# Mutating an antibody Fv against a DUF6591 domain-containing protein

Target, from Paratractidigestivibacter sp. (possibly one domain of the protein): MWESDSLFKVSIESPRELTELTWPTVGPASVVPAPESTMGKTDVNTSDRYCVWIGNTPIKSYSAYVDKLMSAGFNVDYSRSEKWFKAKNAEGYDILAEYLGYDTMYIWVDVPEE

Starting Fv: VH: EVKLLESGGGLVQPGGSLKLSCAASGFDFSNDWMNWVRQAPGKGLEWIGEIYPFIGFKNYTPSLKDKFIISRDNAKNTLYLQMIKVRSEDTALYYCVRVNRLKSSFESWGQGTLVTVSA VL: QAVVTQESALTTSPGETVTLTCRSSTGADPSLERANWVQEKPDHLFTGLIGGTSNRVPGVPARFSGSLIGDKAALTITGAQTEDEAIYFCALDYDFVWVFGGGTKLTVL

Predicted complex (target, then binder):
Amino acid sequence: MWESDSLFKVSIESPRELTELTWPTVGPASVVPAPESTMGKTDVNTSDRYCVWIGNTPIKSYSAYVDKLMSAGFNVDYSRSEKWFKAKNAEGYDILAEYLGYDTMYIWVDVPEE
Amino acid sequence: EVKLLESGGGLVQPGGSLKLSCAASGFDFSNDWMNWVRQAPGKGLEWIGEIYPFIGFKNYTPSLKDKFIISRDNAKNTLYLQMIKVRSEDTALYYCVRVNRLKSSFESWGQGTLVTVSA
Amino acid sequence: QAVVTQESALTTSPGETVTLTCRSSTGADPSLERANWVQEKPDHLFTGLIGGTSNRVPGVPARFSGSLIGDKAALTITGAQTEDEAIYFCALDYDFVWVFGGGTKLTVL
Repeated sequence: MWESDSLFKVSIESPRELTELTWPTVGPASVVPAPESTMGKTDVNTSDRYCVWIGNTPIKSYSAYVDKLMSAGFNVDYSRSEKWFKAKNAEGYDILAEYLGYDTMYIWVDVPEE
Repeated sequence: EVKLLESGGGLVQPGGSLKLSCAASGFDFSNDWMNWVRQAPGKGLEWIGEIYPFIGFKNYTPSLKDKFIISRDNAKNTLYLQMIKVRSEDTALYYCVRVNRLKSSFESWGQGTLVTVSA
Repeated sequence: QAVVTQESALTTSPGETVTLTCRSSTGADPSLERANWVQEKPDHLFTGLIGGTSNRVPGVPARFSGSLIGDKAALTITGAQTEDEAIYFCALDYDFVWVFGGGTKLTVL
């Protein structure tokens, strides 16, 4: 059982708990540019939703990844701050990208609502 | 219909412990963030913390992190709050809340369970 | 220790427009795009109204709207109704930690 006293990056998101991750080529993640880092841990992986922690991602790399998401069409109804980003693409996919600290980001992708 | 039902509140002596439960239905519990919020008598709301879906990573208000343990059982659709070495200031209604992370909204609230800390 | 400040009480009348505000009172900078508004009615009945600063929770009447006014989050009730008499809490996000304001008691007379 993995626990953190609000410093989740110490217990769960430590480098030893992230492993090599191949970005999915099917499902919700297939419409999202792969992040540069290949170190991650999948949280949710269903036909409707993909959620993942990606390590080795300093705040500047997180910001660059958000730029990449926007260039890939995730620029509809968007909201962006230094550590948080949400948007839709033209097909209605929802994305959330959060910088959690300690060189770790969290990516959430939902398929369009019906 | 989303439903959240807290239970396990009651009278507890200072220094004691108590584990609250929140039974969830009407949504895919295992795929959602769950939260605890409390309201002391005559006071405002205080966010206690959240727990992530599958791995169950927890994030707390920093001043409360040594007082509470949030946990979940996805097979039972149940959220838990373990209270540790309670004090009189922990007397409150404790609410289970589903927060929609994409929309950043405190969408669904339980009715609360009352914890009274009294000597 | 982040502190979120709201008006303690406001009075309005049916049909009038009223705006409640919510701001950070400390040096920490909240993520203002994630502001929340929650309504409390008797007996401790809590209903989410607004999330993401301006997104109405499904089922919330259209008279409720959320916005930013400078460095403040704002809840506007356009055409207040007597059933809107309640306590309204805002929450601001500080690096993924939510902090609620003290609540605004809205009286509709």

The site is mostly β-strand, with exposed aromatics (Trp53, Trp84, Tyr106, Trp108) among charged residues such as Asp43 and Glu98. H: and L: mark the antibody's heavy and light chains, each numbered sequentially; target residues have no prefix.

All structures are modelled, and each binding change is a computed judgment of the variant's interface, not a measurement. Every trial builds on the incumbent, the best design so far.

## Trial 1: H:F54Q

H:F54Q, in CDR-H2, is predicted to strengthen binding greatly and becomes the incumbent. Like the phenylalanine, glutamine lies against Asp43 and Val44 and keeps a backbone hydrogen bond to Asp43, while H:Asn31 now reaches Val44. A polar amide may suit the neighboring carboxylate better, but such similar contacts hardly explain the gain.

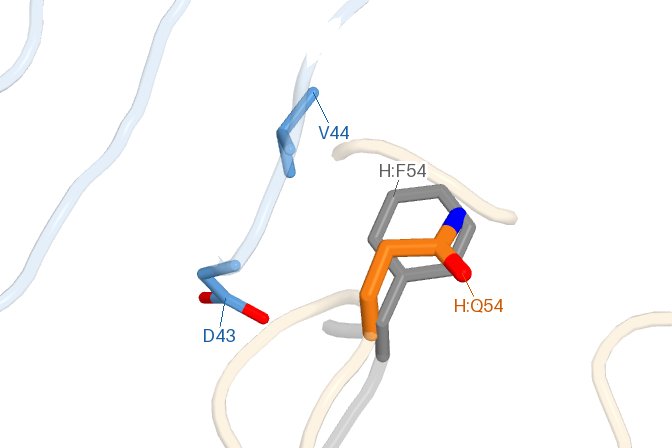
H:F54Q beside Asp43 and Val44, with the old side chain gray, the new one orange and target residues blue. Here and below, any dashes link polar atoms that lie close in one sampled model; the text counts only contacts that most of the models share.

## Trial 2: H:R101N

With H:R101N in CDR-H3, predicted binding weakens sharply, so the incumbent stays. Arginine rests against Leu96 and Trp108 and forms a salt bridge with Glu98. The variant cannot be placed reliably, but short, neutral asparagine presumably lacks the reach and charge for both jobs.

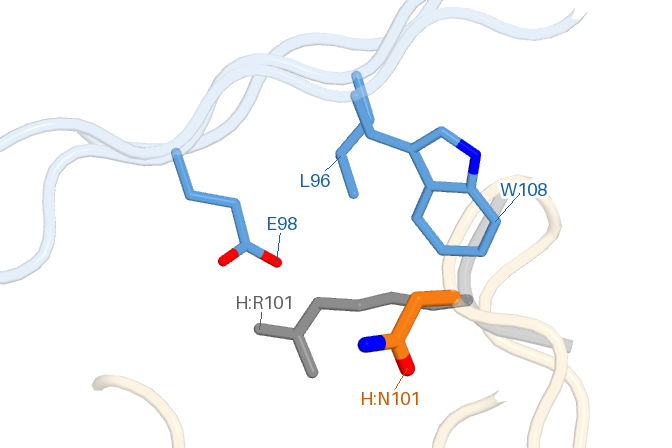
H:R101N with Leu96, Glu98 and Trp108.

## Trial 3: H:Y52F and L:E33L

Together, H:Y52F and L:E33L are predicted to strengthen binding, and both carry forward. H:Phe52 keeps the tyrosine's contacts with Trp53 and Tyr106 and adds Leu100, plausibly a good setting for a ring without a hydroxyl. In CDR-L1, L:Leu33 gives up the glutamate's hydrogen bond to Ser81 and its contact with Trp84. Next door, L:Arg34 gains a salt bridge to Glu98, while L:Asp95 loses one to Lys83. Neither mutation can be credited alone.

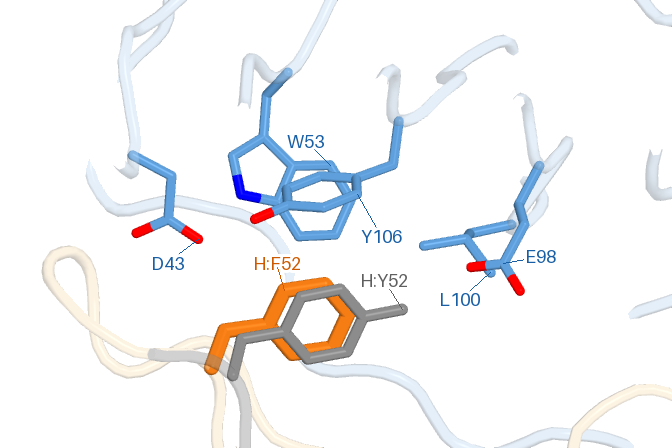
H:Y52F among Asp43, Trp53, Glu98, Leu100 and Tyr106.

## Trial 4: L:T26M and L:V99I

The model expects L:T26M with L:V99I to weaken binding, and both are dropped. Neither position, in CDR-L1 and CDR-L3 respectively, holds a steady target contact before or after. The effect may be indirect, since L:Leu32 leaves Ser81 and the H:Lys58 salt bridge to Glu13 disappears.

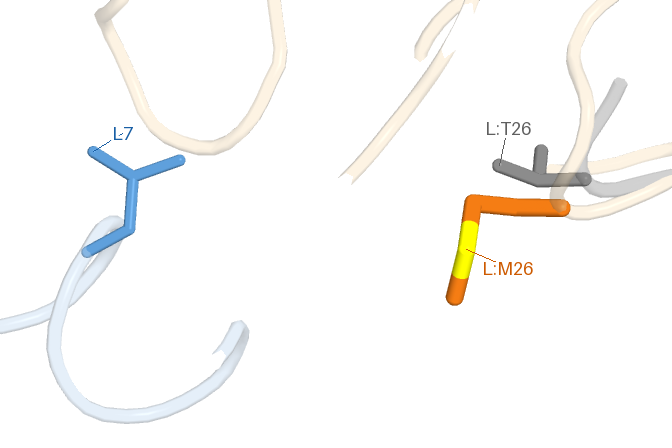
L:T26M with Leu7.

## Trial 5: H:I55M and L:R34S

Pairing H:I55M with L:R34S is predicted to weaken binding substantially, leaving the incumbent in place. Methionine retains Lys41, Trp53 and the backbone hydrogen bond to Asp43, but loses isoleucine's packing against Pro15 and Asp43. Serine only grazes Lys86, whereas arginine lay against Trp84 and paired with Glu98. Either loss could matter.

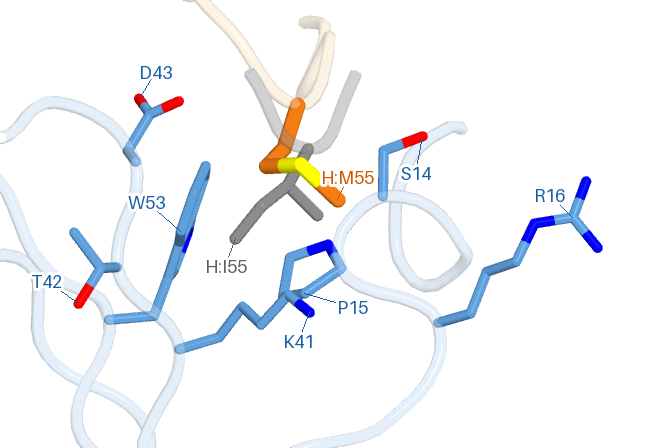
H:I55M near Pro15, Lys41, Asp43 and Trp53.

## Trial 6: L:R34A

L:R34A alone is also predicted to weaken binding greatly and is discarded. Alanine reaches neither Trp84 nor Glu98, and the pose shifts. This isolates L:Arg34, whose likely value is a long side chain that lies along the indole and delivers positive charge to the glutamate.

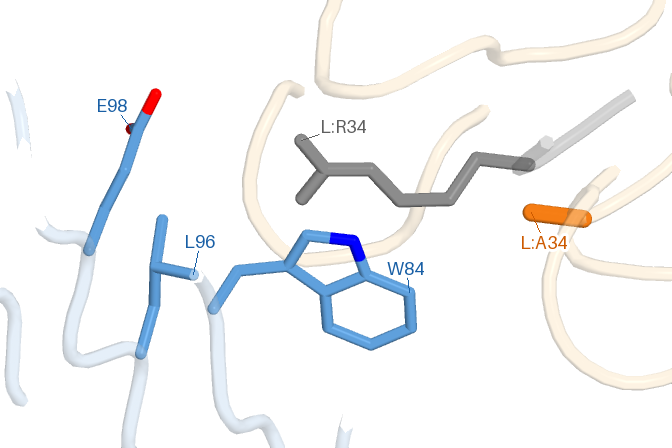
L:R34A with Trp84, Leu96 and Glu98.

## Trial 7: L:L32V and L:F96L

Predicted binding falls steeply with L:L32V and L:F96L, so neither is kept. L:Val32 still meets Ser81 and adds a backbone hydrogen bond to Trp84. In CDR-L3, however, L:Phe96 touched Val10, Lys83, Trp84, Glu98, Tyr99 and Leu100, and leucine retains only Leu100. Losing the broad ring is a plausible cause, though it is not tested separately.

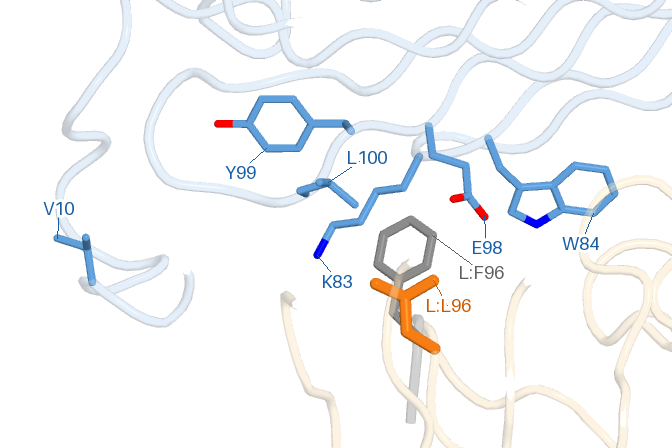
L:F96L among Val10, Lys83, Trp84, Glu98, Tyr99 and Leu100.

## Trial 8: L:T26M and L:L32I

Combining L:T26M with L:L32I is expected to weaken binding heavily, and the incumbent stands. L:Met26 again makes no steady contact, and isoleucine loses leucine's hold on Ser81. L:Arg34 also parts from Glu98, and L:Phe96 from Trp84, suggesting that changes in CDR-L1 can unsettle nearby anchors.

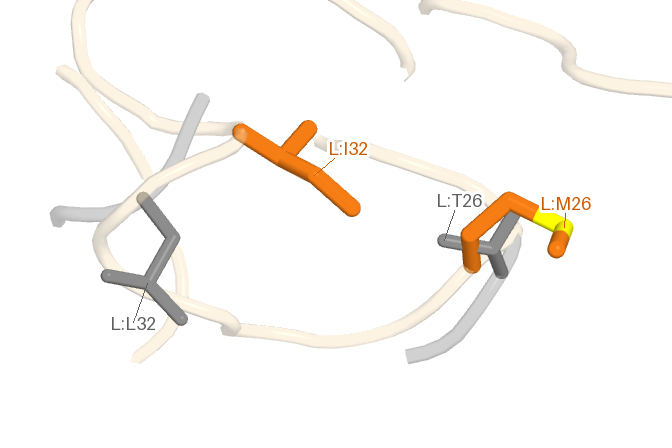
L:L32I and L:T26M, with the old binder laid onto the new pose and no target residue near enough to draw.

## Trial 9: H:D32Y and H:W33H

In CDR-H1, H:D32Y and H:W33H are predicted to strengthen binding considerably, making a new incumbent. Position H:32 has no steady contact as either residue. Histidine keeps tryptophan's packing against Tyr106 and Trp108 and adds a hydrogen bond to Tyr106. As the pose shifts, H:Ile55 reaches Tyr106, H:Leu102 reaches Lys86, and the H:Gly56 backbone bonds to Glu17. The smaller, polar ring may allow a better fit, though H:Tyr32 could contribute indirectly.

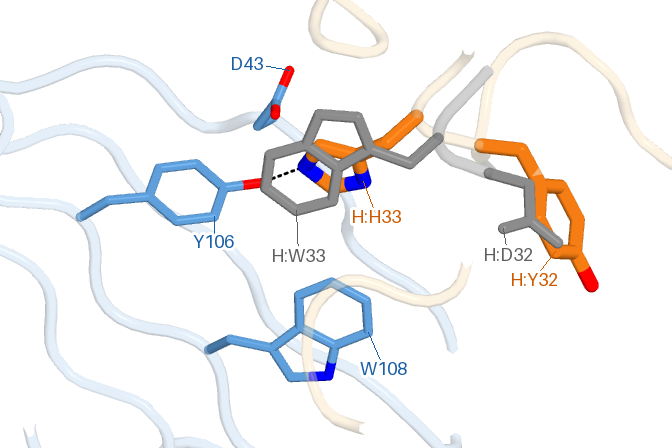
H:W33H and H:D32Y with Asp43, Tyr106 and Trp108.

## Trial 10: H:F57W and H:L102E

H:F57W plus H:L102E is predicted to weaken binding severely and is rejected. No reliable pose emerges. In the incumbent, H:Phe57 lies against Trp53 and Leu100, where tryptophan might be too bulky. H:Leu102 sits among Lys86, Asp94, Leu96, Trp108 and Asp110, where glutamate would probably sacrifice hydrophobic packing and be repelled by the aspartates.

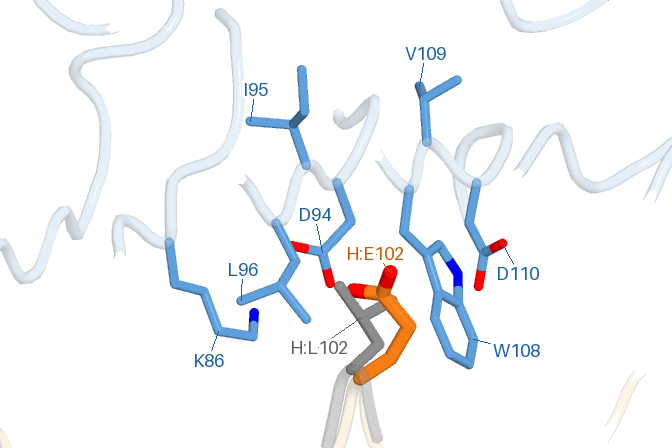
H:L102E laid onto the earlier design's pose, near Lys86, Asp94, Leu96, Trp108 and Asp110.

## Trial 11: H:F52V and L:L32M

For H:F52V with L:L32M, the prediction is much weaker binding, so the incumbent remains. Valine meets Asp43 instead of the ring's partners, Leu100 and Tyr106. Methionine trades leucine's packing against Trp84 for a backbone hydrogen bond to it and contact with Ser81. The pose moves and H:His33 loses its hydrogen bond to Tyr106, hinting that the H:52 ring helps seat the heavy chain.

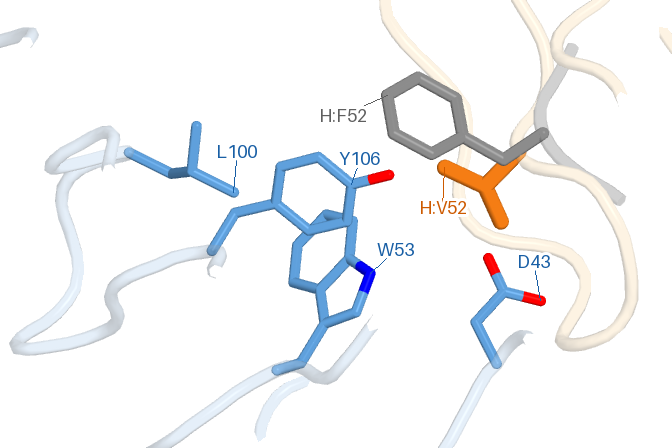
H:F52V with Asp43, Trp53, Leu100 and Tyr106.

## Trial 12: H:N31K and L:R34K

H:N31K and L:R34K together are predicted to weaken binding and are not retained. H:Lys31 keeps asparagine's Val44 contact and adds Thr46, Arg49 and a salt bridge to Asp48. L:Lys34 stays against Trp84 but loses Glu98 and sits near the like-charged Lys86, in a shifted pose. Positive charge alone seems insufficient at L:34.

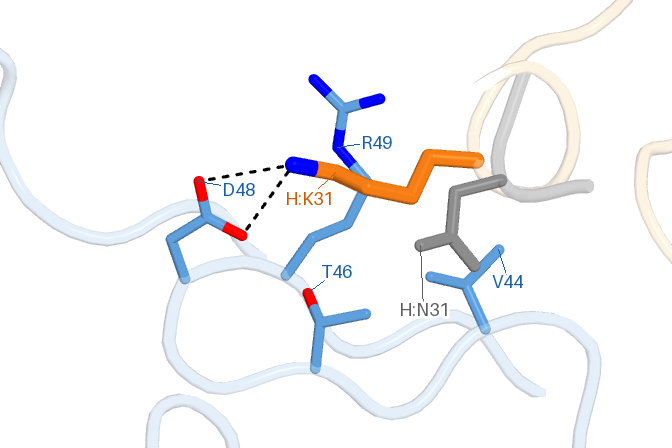
H:N31K with Val44, Thr46, Asp48 and Arg49.

## Trial 13: H:F52N and H:P53A

A large predicted weakening follows H:F52N with H:P53A, and both are set aside. Asparagine touches Trp53 instead of Leu100 and Tyr106, while alanine only brushes Asp43 and Val44, where proline sat snugly. The pose shifts, consistent with CDR-H2 relying on the aromatic ring, proline's rigidity or both.

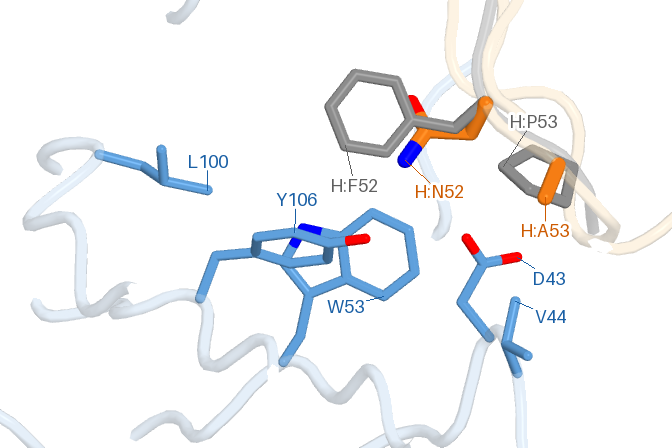
H:F52N and H:P53A with Asp43, Val44, Trp53, Leu100 and Tyr106.

## Trial 14: H:P53I

On its own, H:P53I is predicted to weaken binding, so proline stays. Isoleucine keeps Asp43 but loses Val44. In the altered pose, H:Ile55 slips off Asp43 and Tyr106, and H:Gly56 loses Glu17. Proline probably shapes the loop for its neighbors.

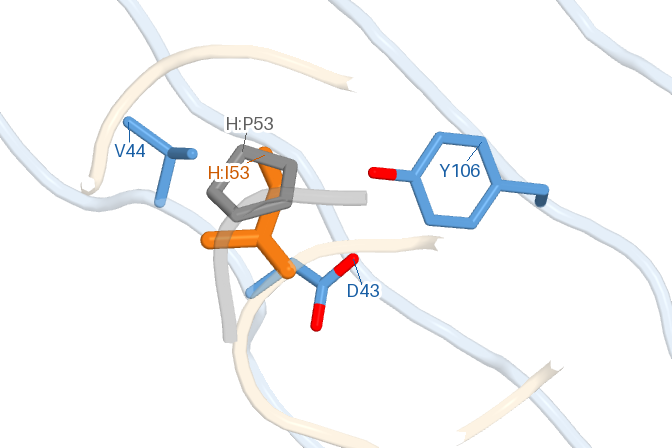
H:P53I with Asp43, Val44 and Tyr106.

## Trial 15: H:P53K

The model expects H:P53K to weaken binding drastically, and the incumbent holds. The variant has no dependable pose. Nearby Asp43 might seem to invite lysine, but proline's compact, rigid fit against Asp43 and Val44 appears to matter more.

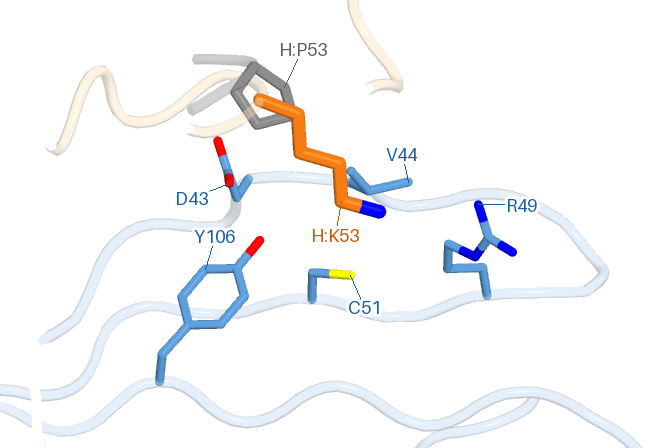
H:P53K laid onto the earlier design's pose, near Asp43, Val44, Arg49, Cys51 and Tyr106.

## What the target wants

The best design comes from trial 9 and carries H:D32Y, H:W33H, H:Y52F, H:F54Q and L:E33L. Its interface is confidently modelled, and it is predicted to bind much more strongly than the starting Fv.

Final Fv: VH: EVKLLESGGGLVQPGGSLKLSCAASGFDFSNYHMNWVRQAPGKGLEWIGEIFPQIGFKNYTPSLKDKFIISRDNAKNTLYLQMIKVRSEDTALYYCVRVNRLKSSFESWGQGTLVTVSA VL: QAVVTQESALTTSPGETVTLTCRSSTGADPSLLRANWVQEKPDHLFTGLIGGTSNRVPGVPARFSGSLIGDKAALTITGAQTEDEAIYFCALDYDFVWVFGGGTKLTVL

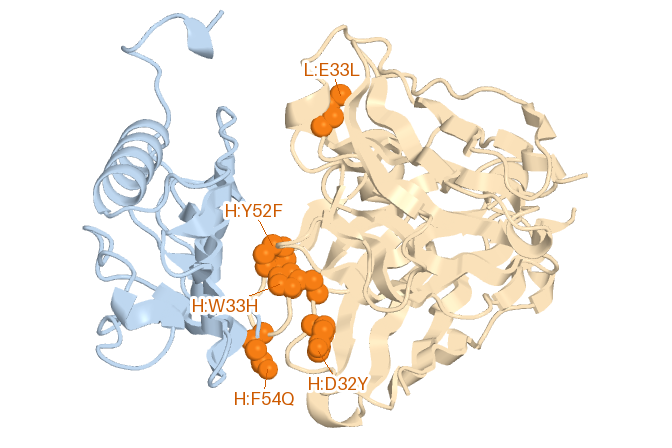
The final complex, with the target pale blue, the binder pale orange and side chains differing from the start as orange spheres.

The predictions favor arginines at H:101 and L:34, which both pair with Glu98 while lying against Trp108 and Trp84, respectively. Along Asp43 and Val44, they favor rigid H:Pro53 followed by polar H:Gln54. These four preferences rest on single mutations.

Paired mutations more tentatively favor phenylalanines at H:52, H:57 and L:96 against the target's hydrophobic side chains, and a small hydrogen-bonding ring, H:His33, at Tyr106. They also support keeping aliphatic H:Ile55 by Trp53, H:Leu102 by Leu96 and Trp108, and L:Leu32 by Trp84.

The predictions argue against replacing either arginine (even with lysine at L:34), swapping out the proline, removing the rings at H:52 or L:96, or placing an acid at H:102 between Asp94 and Asp110.